# A minibinder for a Mor transcription activator domain

The target is a Mor transcription activator domain-containing protein from Candidatus Epulonipiscium sp.

Target sequence: MLIKSCNADNLPEPYNLYAELIGVDKLYILSKELGGTAIYIPKTQYLLKEVMEAQLKKEFDGGNYKKLAQKYNVCEKTIRNWLKN

Starting binder sequence: SDEADTIRALINFIIDKMPEFQGDPELSKRFSAIAQEVLEELEAEIARLEAEEDEDDEDAKRELRELRRELRASEARIAELEAAAN

Computed backbone of the complex, before any changes:
Amino acid sequence: MLIKSCNADNLPEPYNLYAELIGVDKLYILSKELGGTAIYIPKTQYLLKEVMEAQLKKEFDGGNYKKLAQKYNVCEKTIRNWLKN
Amino acid sequence: SDEADTIRALINFIIDKMPEFQGDPELSKRFSAIAQEVLEELEAEIARLEAEEDEDDEDAKRELRELRRELRASEARIAELEAAAN
């Protein structure tokens, strides 16, 4: 599409830095879908926490709270809290 | 505390996951980069909690010292797992 003829060097700061990070094609998609809004990009640990919680839900069999608590070295209450989400 | 449990869980999740990627170099690299970033964030979080704790709260001080020790040991363990992944 037309955006492929444009590269990061044609953009002023900070948009050229974003384009270098994710590519001009992805930056255009963000602009089209989210342009005009403010978005929060969480720190990596919170993204990993979401992945961990999804994995916990995948491993949960309806009753293995103690095994999961032992695996992650947390109390059983913490596992129960994460599975409620 | 909930913060300590979250930090501990993330550390153990990283350690548990790294061997699973040893057969896939591209996934291993990507996960290692994420792991390194998360470990740096967790160390900074421990430091913030240490700076904000009540000077008279000996239980909180002990918990944070233990958590920092766990983080350091886990960094060493993760480095070993990264070196073992080809």

All structures and outcomes here are computed, and none has been confirmed by experiment.

## The middle of binder helix 1

Step 1. What do the binder substitutions L10F, D16Q, E41D and D57V do to the starting design, the first incumbent?

Prediction: They greatly impair binding. In the incumbent, L10 rests against target L48, K49 and M52, D16 forms a salt bridge with target K71, and E41 hydrogen-bonds to the backbone of target T44 and Q45. D57 lies in a loop, with no stable contact. The variant cannot be placed reliably. Added bulk at 10, lost charge at 16 and shorter reach at 41 could each contribute.

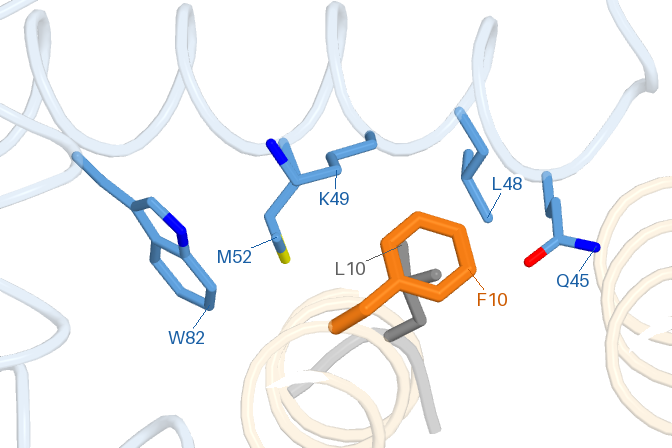
L10F, laid onto the earlier pose, near target L48, K49 and M52, with the old side chain gray, the new one orange and target residues blue. Here and below, any dashes link polar atoms that lie close in one sampled model; the discussion ignores those that don't recur across predictions.

Step 2. How does the binder fare with L10R and N12M, both in helix 1?

Prediction: It comes out far behind, with no dependable pose. Arginine brings a positive charge to a largely greasy site beside target K49. Methionine cannot make the hydrogen bond that N12 donates to the backbone of target Y72. Either could be costly.

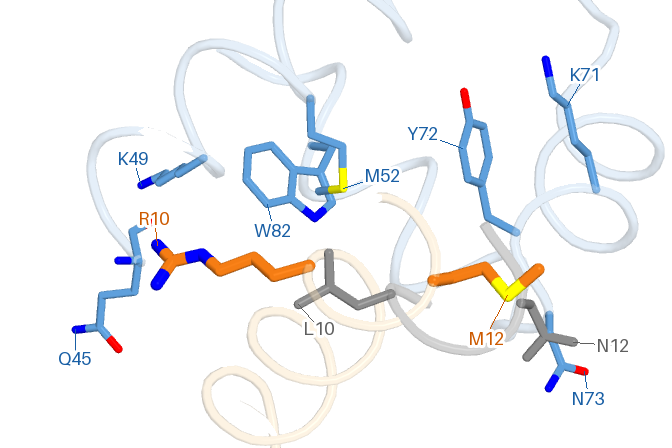
L10R and N12M, with target K49, M52, Y72 and their neighbors.

Step 3. What follows from K17L, S28L, E63Q and R69E, spread over all three binder helices?

Prediction: Binding is impaired. K17 only grazes target Q55, leucine loses that touch, and the other positions have no lasting contact before or after. Elsewhere, D16 loses its salt bridge to target K71, E37 leaves target T44, and E41 leaves target K43. The effect may therefore be indirect, through a shift in how the helices sit.

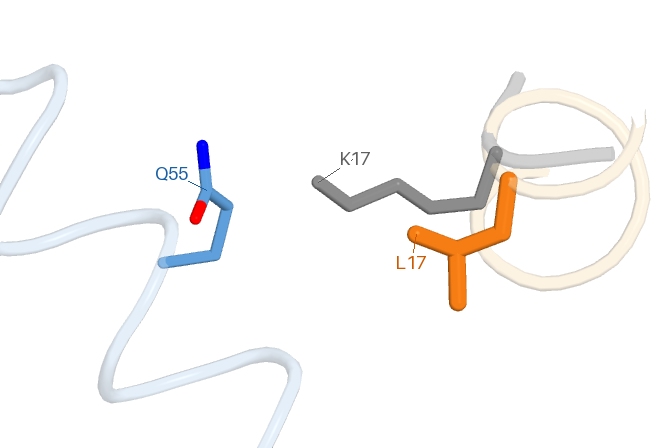
K17L beside target Q55.

Step 4. What happens when the binder takes R8N, L10Y, N12R and E37F?

Prediction: The variant falls far behind the incumbent. R8 lies against target N73, L10 against the patch around target L48, N12 against target Y72, and E37 against target T44. No trustworthy arrangement replaces these contacts. Every variant so far with a larger residue at 10 has lost its pose, which suggests limited room, although other substitutions are always present.

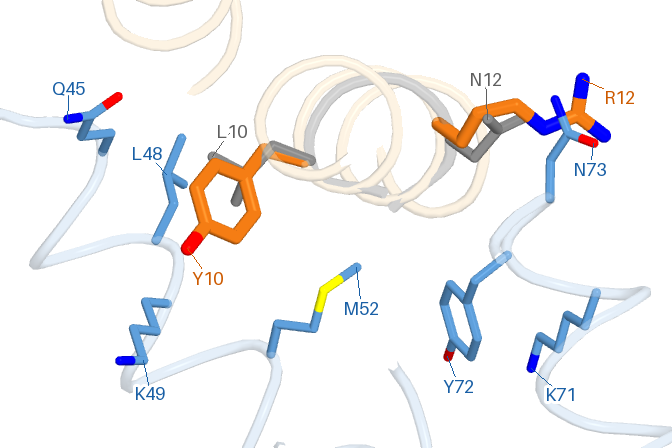
L10Y and N12R near target L48, K49, M52 and Y72.

Step 5. How do A9S, F13H, D16S and K17R in binder helix 1 compare with the incumbent?

Prediction: They weaken binding severely, and the pose becomes uncertain. A9 sits against target M52, Y72 and W82, while F13 spans target L48, V51, M52, Q55 and Y72. Serine and histidine bring polarity to this mostly hydrophobic surface, a plausible cost. D16S also removes the charge that pairs with target K71, whereas K17R keeps its charge at the rim.

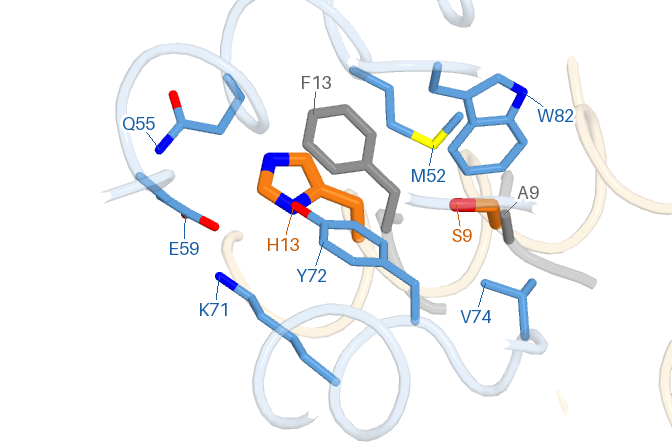
F13H and A9S, laid onto the earlier pose, near target M52, Q55, Y72 and W82.

Step 6. What does A9G do on its own in binder helix 1?

Prediction: It improves binding, and this design becomes the incumbent. Alanine presses on target M52, Y72 and W82, whereas glycine only brushes these and V74. Glycine usually destabilizes a helix, so the gain is notable. Removing the methyl group may let the helix settle more comfortably against bulky target side chains.

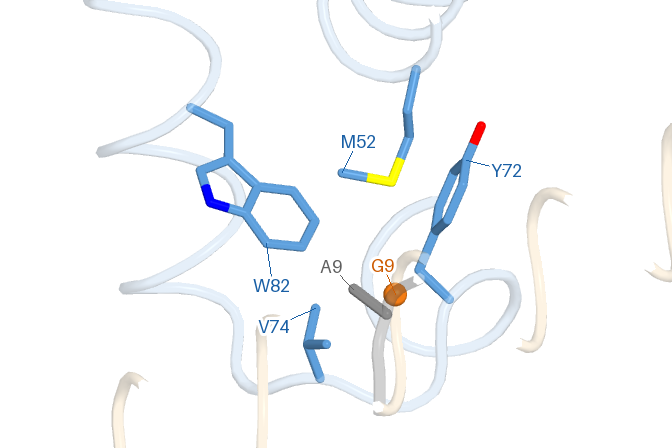
A9G with target M52, Y72, V74 and W82.

## Binder helices 1 and 2 and their surroundings

Step 7. What is the effect of D5L in binder helix 1 together with E41A in helix 2?

Prediction: The pair comes out far behind. D5 lies against target V74 and hydrogen-bonds to target T78, while E41 bonds to the backbone of target T44 and Q45. Neither new side chain can form hydrogen bonds. Losing polar anchors at both ends of the interface may explain why no reliable pose emerges.

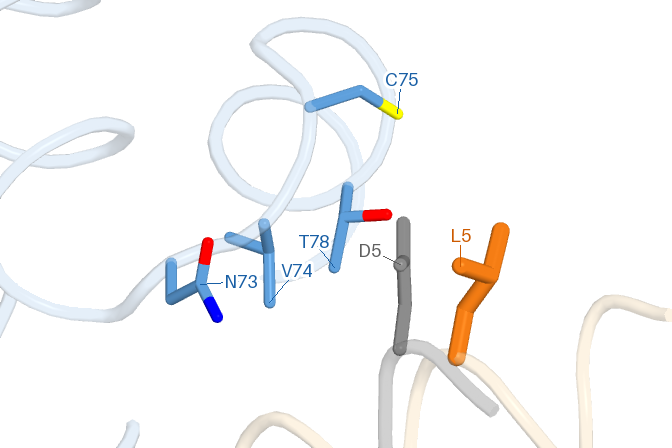
D5L near target V74, C75 and T78.

Step 8. How does the incumbent respond to F13L and V38M?

Prediction: Binding suffers heavily, and the binder's placement is unclear. Leucine offers less surface than the F13 ring that covers the target from L48 to Y72. Methionine is longer than V38, which nestles against target T44, Q45 and L48. Both substitutions stay hydrophobic, so shape probably matters as well as greasiness.

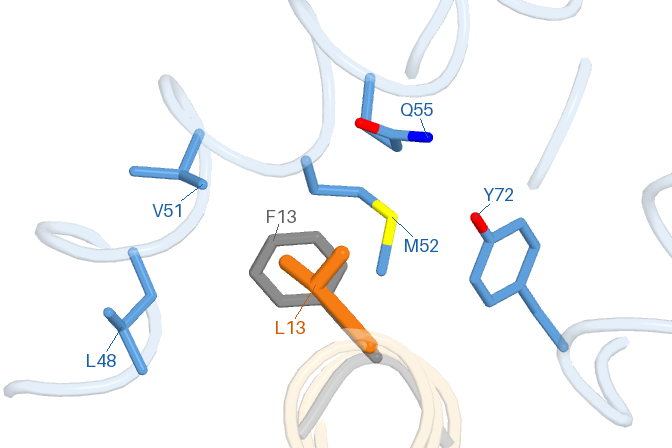
F13L with target L48, V51, M52, Q55 and Y72.

Step 9. What about E43K in binder helix 2 and A79E in helix 3?

Prediction: They put the design far behind, without a credible pose. Neither position makes a lasting contact with the target in the incumbent, so the contacts do not explain this result. It is a reason for caution in blaming any lost pose on a particular interface residue.

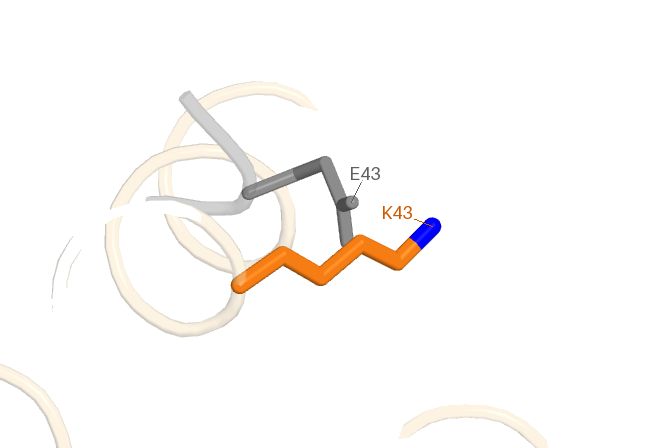
E43K, with no target residue close enough to be drawn.

Step 10. Where do G9A, K17L, Q22A and E75K leave the binder?

Prediction: Far behind the incumbent, with its position unresolved. G9A restores the methyl group facing target M52, Y72 and W82, and K17L alters a residue that skims target Q55. Binder Q22 and E75 have no regular contact. The starting design holds a pose with alanine at 9, so that reversal alone is unlikely to explain the whole loss.

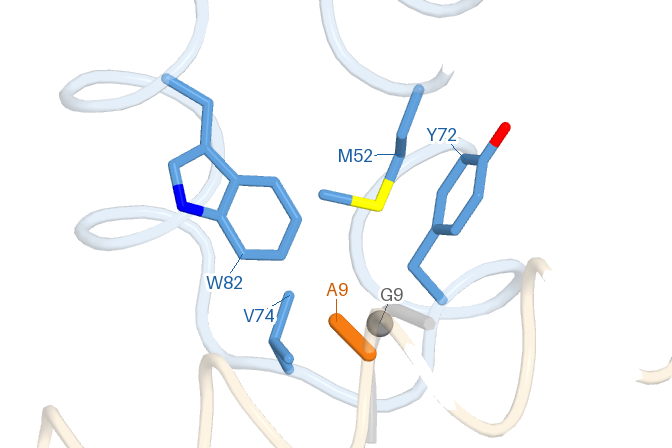
G9A with target M52, Y72, V74 and W82.

Step 11. What does the single binder substitution F13I do?

Prediction: It sharply impairs binding, and here the cause is isolated. The flat F13 ring reaches target L48, V51, M52, Q55 and Y72, but with isoleucine no convincing complex forms. A shorter, branched side chain probably cannot cover the same surface.

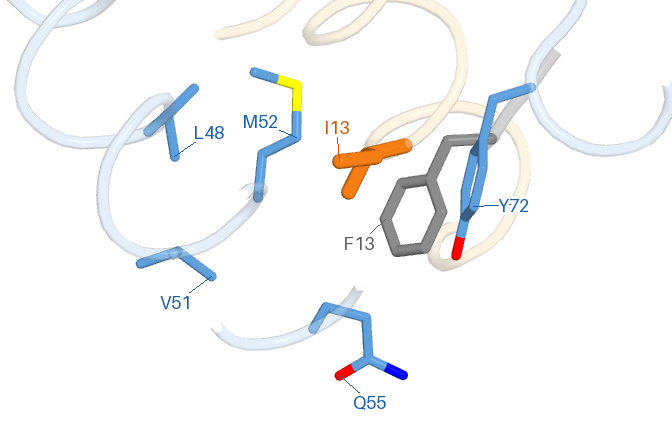
F13I with target L48, V51, M52, Q55 and Y72.

Step 12. How do K17E and E41M in the binder fare together?

Prediction: They come out far behind, with no settled pose. K17E reverses a charge at the rim, near target Q55. Methionine roughly matches the length of E41, which lies along target K43, T44 and Q45, but lacks its oxygens. The backbone hydrogen bonds to T44 and Q45 are a likely casualty.

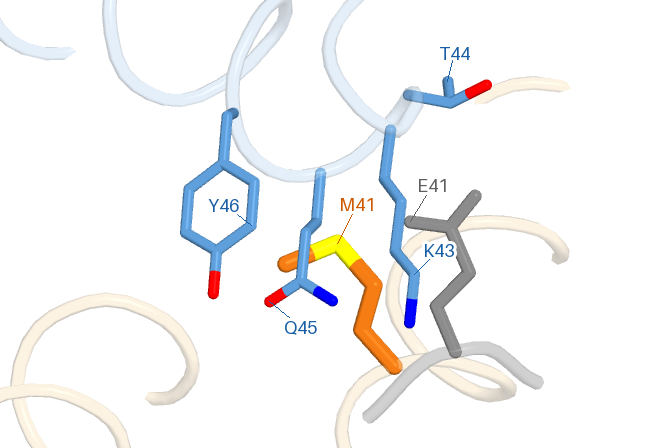
E41M, laid onto the earlier pose, near target K43, T44, Q45 and Y46.

## The target's Y72 and T44 regions

Step 13. What comes of N12Q in binder helix 1 and R48E in helix 2?

Prediction: The pair improves binding, and both substitutions enter the incumbent. Q12 gives up the hydrogen bond to the backbone of target Y72 but lies along both Y72 and N73. Binder position 48 stays out of steady contact. Elsewhere, K17 gains a hydrogen bond to target Q55 and F13 loses touch with target Y72. D16 eases away from target K71 and from the like charge of target E59. Glutamine's longer reach may help, but its share cannot be separated from that of R48E.

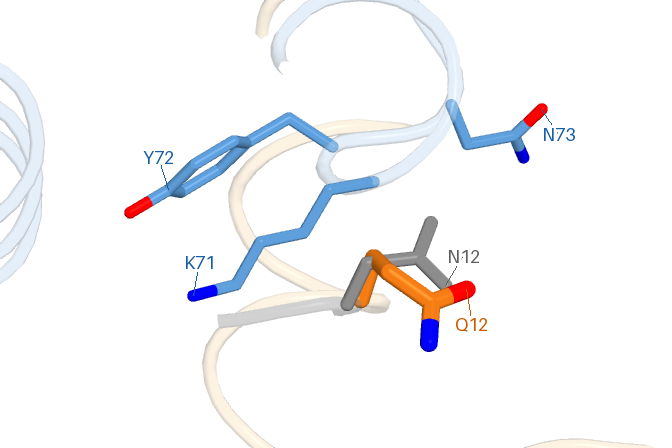
N12Q with target K71, Y72 and N73.

Step 14. What is the outcome of F13M alone in the binder?

Prediction: Binding is greatly impaired. F13 now lies against target L48, V51, M52 and Q55, and methionine yields no dependable pose. Like isoleucine, it is hydrophobic but lacks a broad, rigid face. Together with the variants carrying leucine and histidine, this suggests that the site prefers a nonpolar ring.

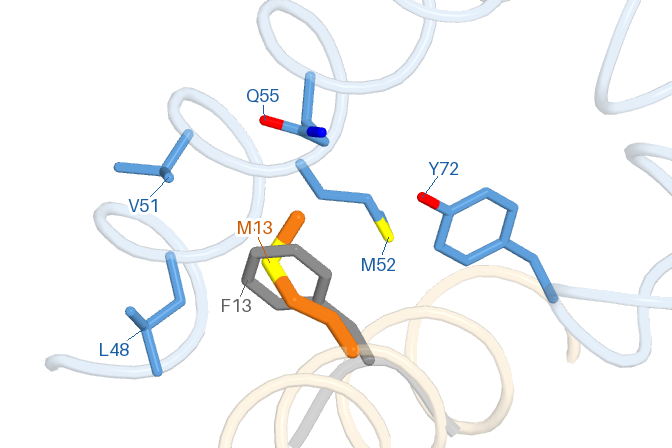
F13M with target L48, V51, M52, Q55 and Y72.

Step 15. How does the binder do with L10F, E37T, E41Q and E70Q?

Prediction: It lands far behind and cannot be positioned with confidence. In the incumbent, L10 meets target L48, K49 and M52, E37 meets target T44, E41 bonds to target T44 and Q45, and E70 grazes target N73. Threonine shortens the reach at 37, and the glutamines remove charge. Crowding at 10 is again a suspect, though not an isolated one.

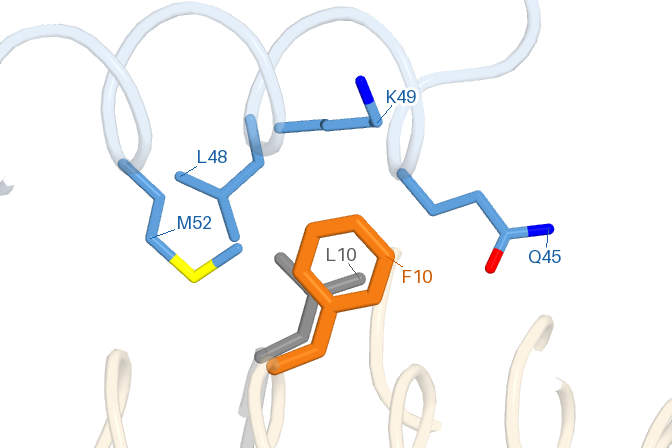
L10F near target Q45, L48, K49 and M52.

Step 16. What do D16I, P19E, E37Y and S74G do to the binder?

Prediction: The variant comes out ahead, and all these substitutions carry forward. I16 rests against target K71, which D16 only skims by this stage, and may suit the lysine's hydrocarbon stem. Y37 keeps the contact with target T44, now with a ring. Binder positions 19 and 74 have no stable contact either way. Elsewhere, F13 regains target Y72, F31 reaches target L48 and E41 adds a hydrogen bond to target T44, while K17 loses its bond to target Q55. Fuller hydrophobic contact is a plausible reason, but no single substitution can take the credit.

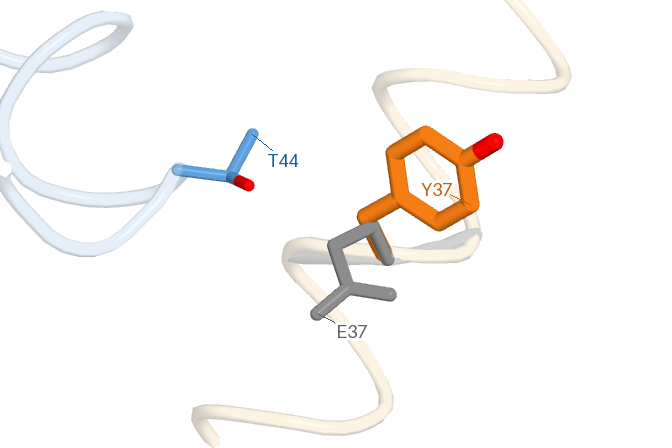
E37Y beside target T44.

Step 17. What results from the binder substitutions R8N, Y37T, E41Q and E70L?

Prediction: They impair binding, although the pose survives. Q41 keeps the backbone hydrogen bonds to target T44 and Q45, but loses those to their side chains and the contact with target K43. T37 still meets target T44, while N8 and L70 remain marginal near target N73. An amide can apparently do part of glutamate's job, and the missing charge or the smaller residue at 37 may account for the loss.

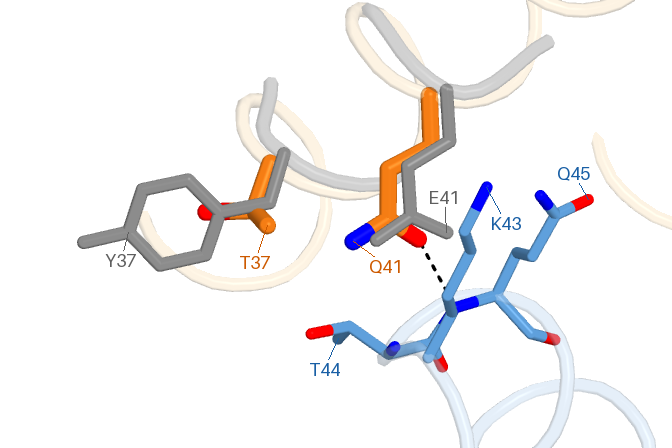
E41Q and Y37T with target K43, T44 and Q45.

## The first turns of binder helix 1

Step 18. How do D5G, R8N, I34T and Y37R in the binder compare with the incumbent?

Prediction: They fall far behind. D5 lies against target V74 and T78 and hydrogen-bonds to T78 and the backbone of target C75. Glycine loses all of this and merely brushes target W82. N8 loses the light touch of R8 on target Y72 and N73. T34 still grazes target T44, and R37 still rests on it. The loss of D5's bonds is the clearest change and a likely contributor.

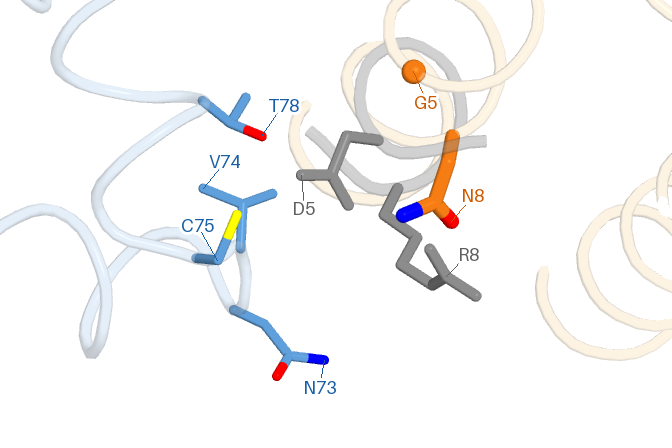
D5G and R8N near target N73, V74, C75 and T78.

Step 19. What happens with D5K, T6N, G9S and Q12S, all in binder helix 1?

Prediction: Binding is strongly impaired. K5 keeps none of aspartate's contacts, N6 loosens from target K49, and S12 only skims target Y72 and N73. S9 presses on target M52 and W82, while L10 loses M52. A side chain at 9 may hold the helix away from the target, which would fit glycine's advantage over alanine, but the substitutions are not separated.

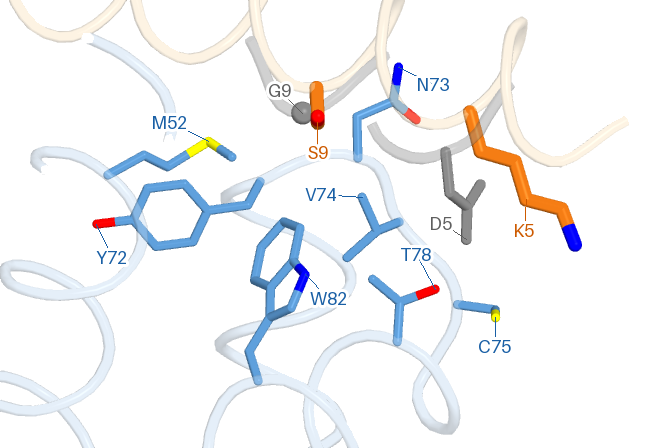
D5K and G9S near target M52, V74, C75, T78 and W82.

## The whole interface

The best design is the incumbent from step 16, carrying A9G, N12Q, D16I, P19E, E37Y, R48E and S74G. It comes out far ahead of the start in the prediction, with a confidently modelled interface.

Final binder sequence: SDEADTIRGLIQFIIIKMEEFQGDPELSKRFSAIAQYVLEELEAEIAELEAEEDEDDEDAKRELRELRRELRAGEARIAELEAAAN

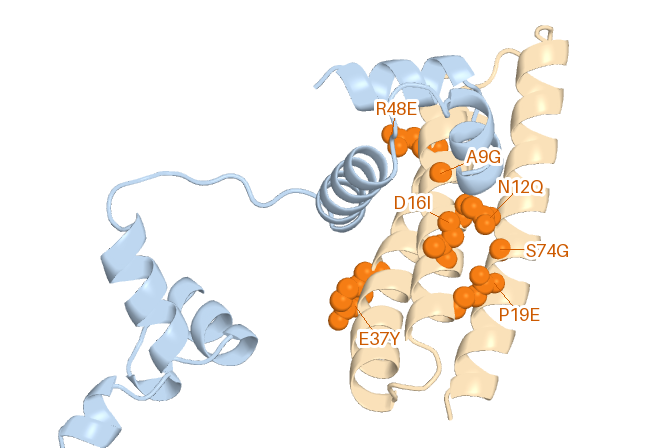
The final complex, with the target pale blue, the binder pale orange and side chains that differ from the start as orange spheres.

The predictions favor a hydrophobic center built around target L48 and M52. Binder L10 and F13 cover it, supported at L48 by I14, F31 and V38, while T6 meets target K49. The firmest lessons come from single substitutions: phenylalanine is favored over isoleucine or methionine at 13, and glycine over alanine at 9.

They also favor an acidic hydrogen-bond acceptor at each end, with binder D5 at target C75 and T78, and binder E41 at target T44 and Q45. At the rim, the best design places Q12 along target Y72 and N73, I16 against target K71 and Y37 against target T44. These preferences rest on grouped substitutions and are less certain.

On this evidence, avoid losing the ring at 13, adding a side chain at 9, putting bulk or charge at 10, or giving up the acids at 5 and 41. Substitutions outside the interface also need checking, since they too can impair predicted binding.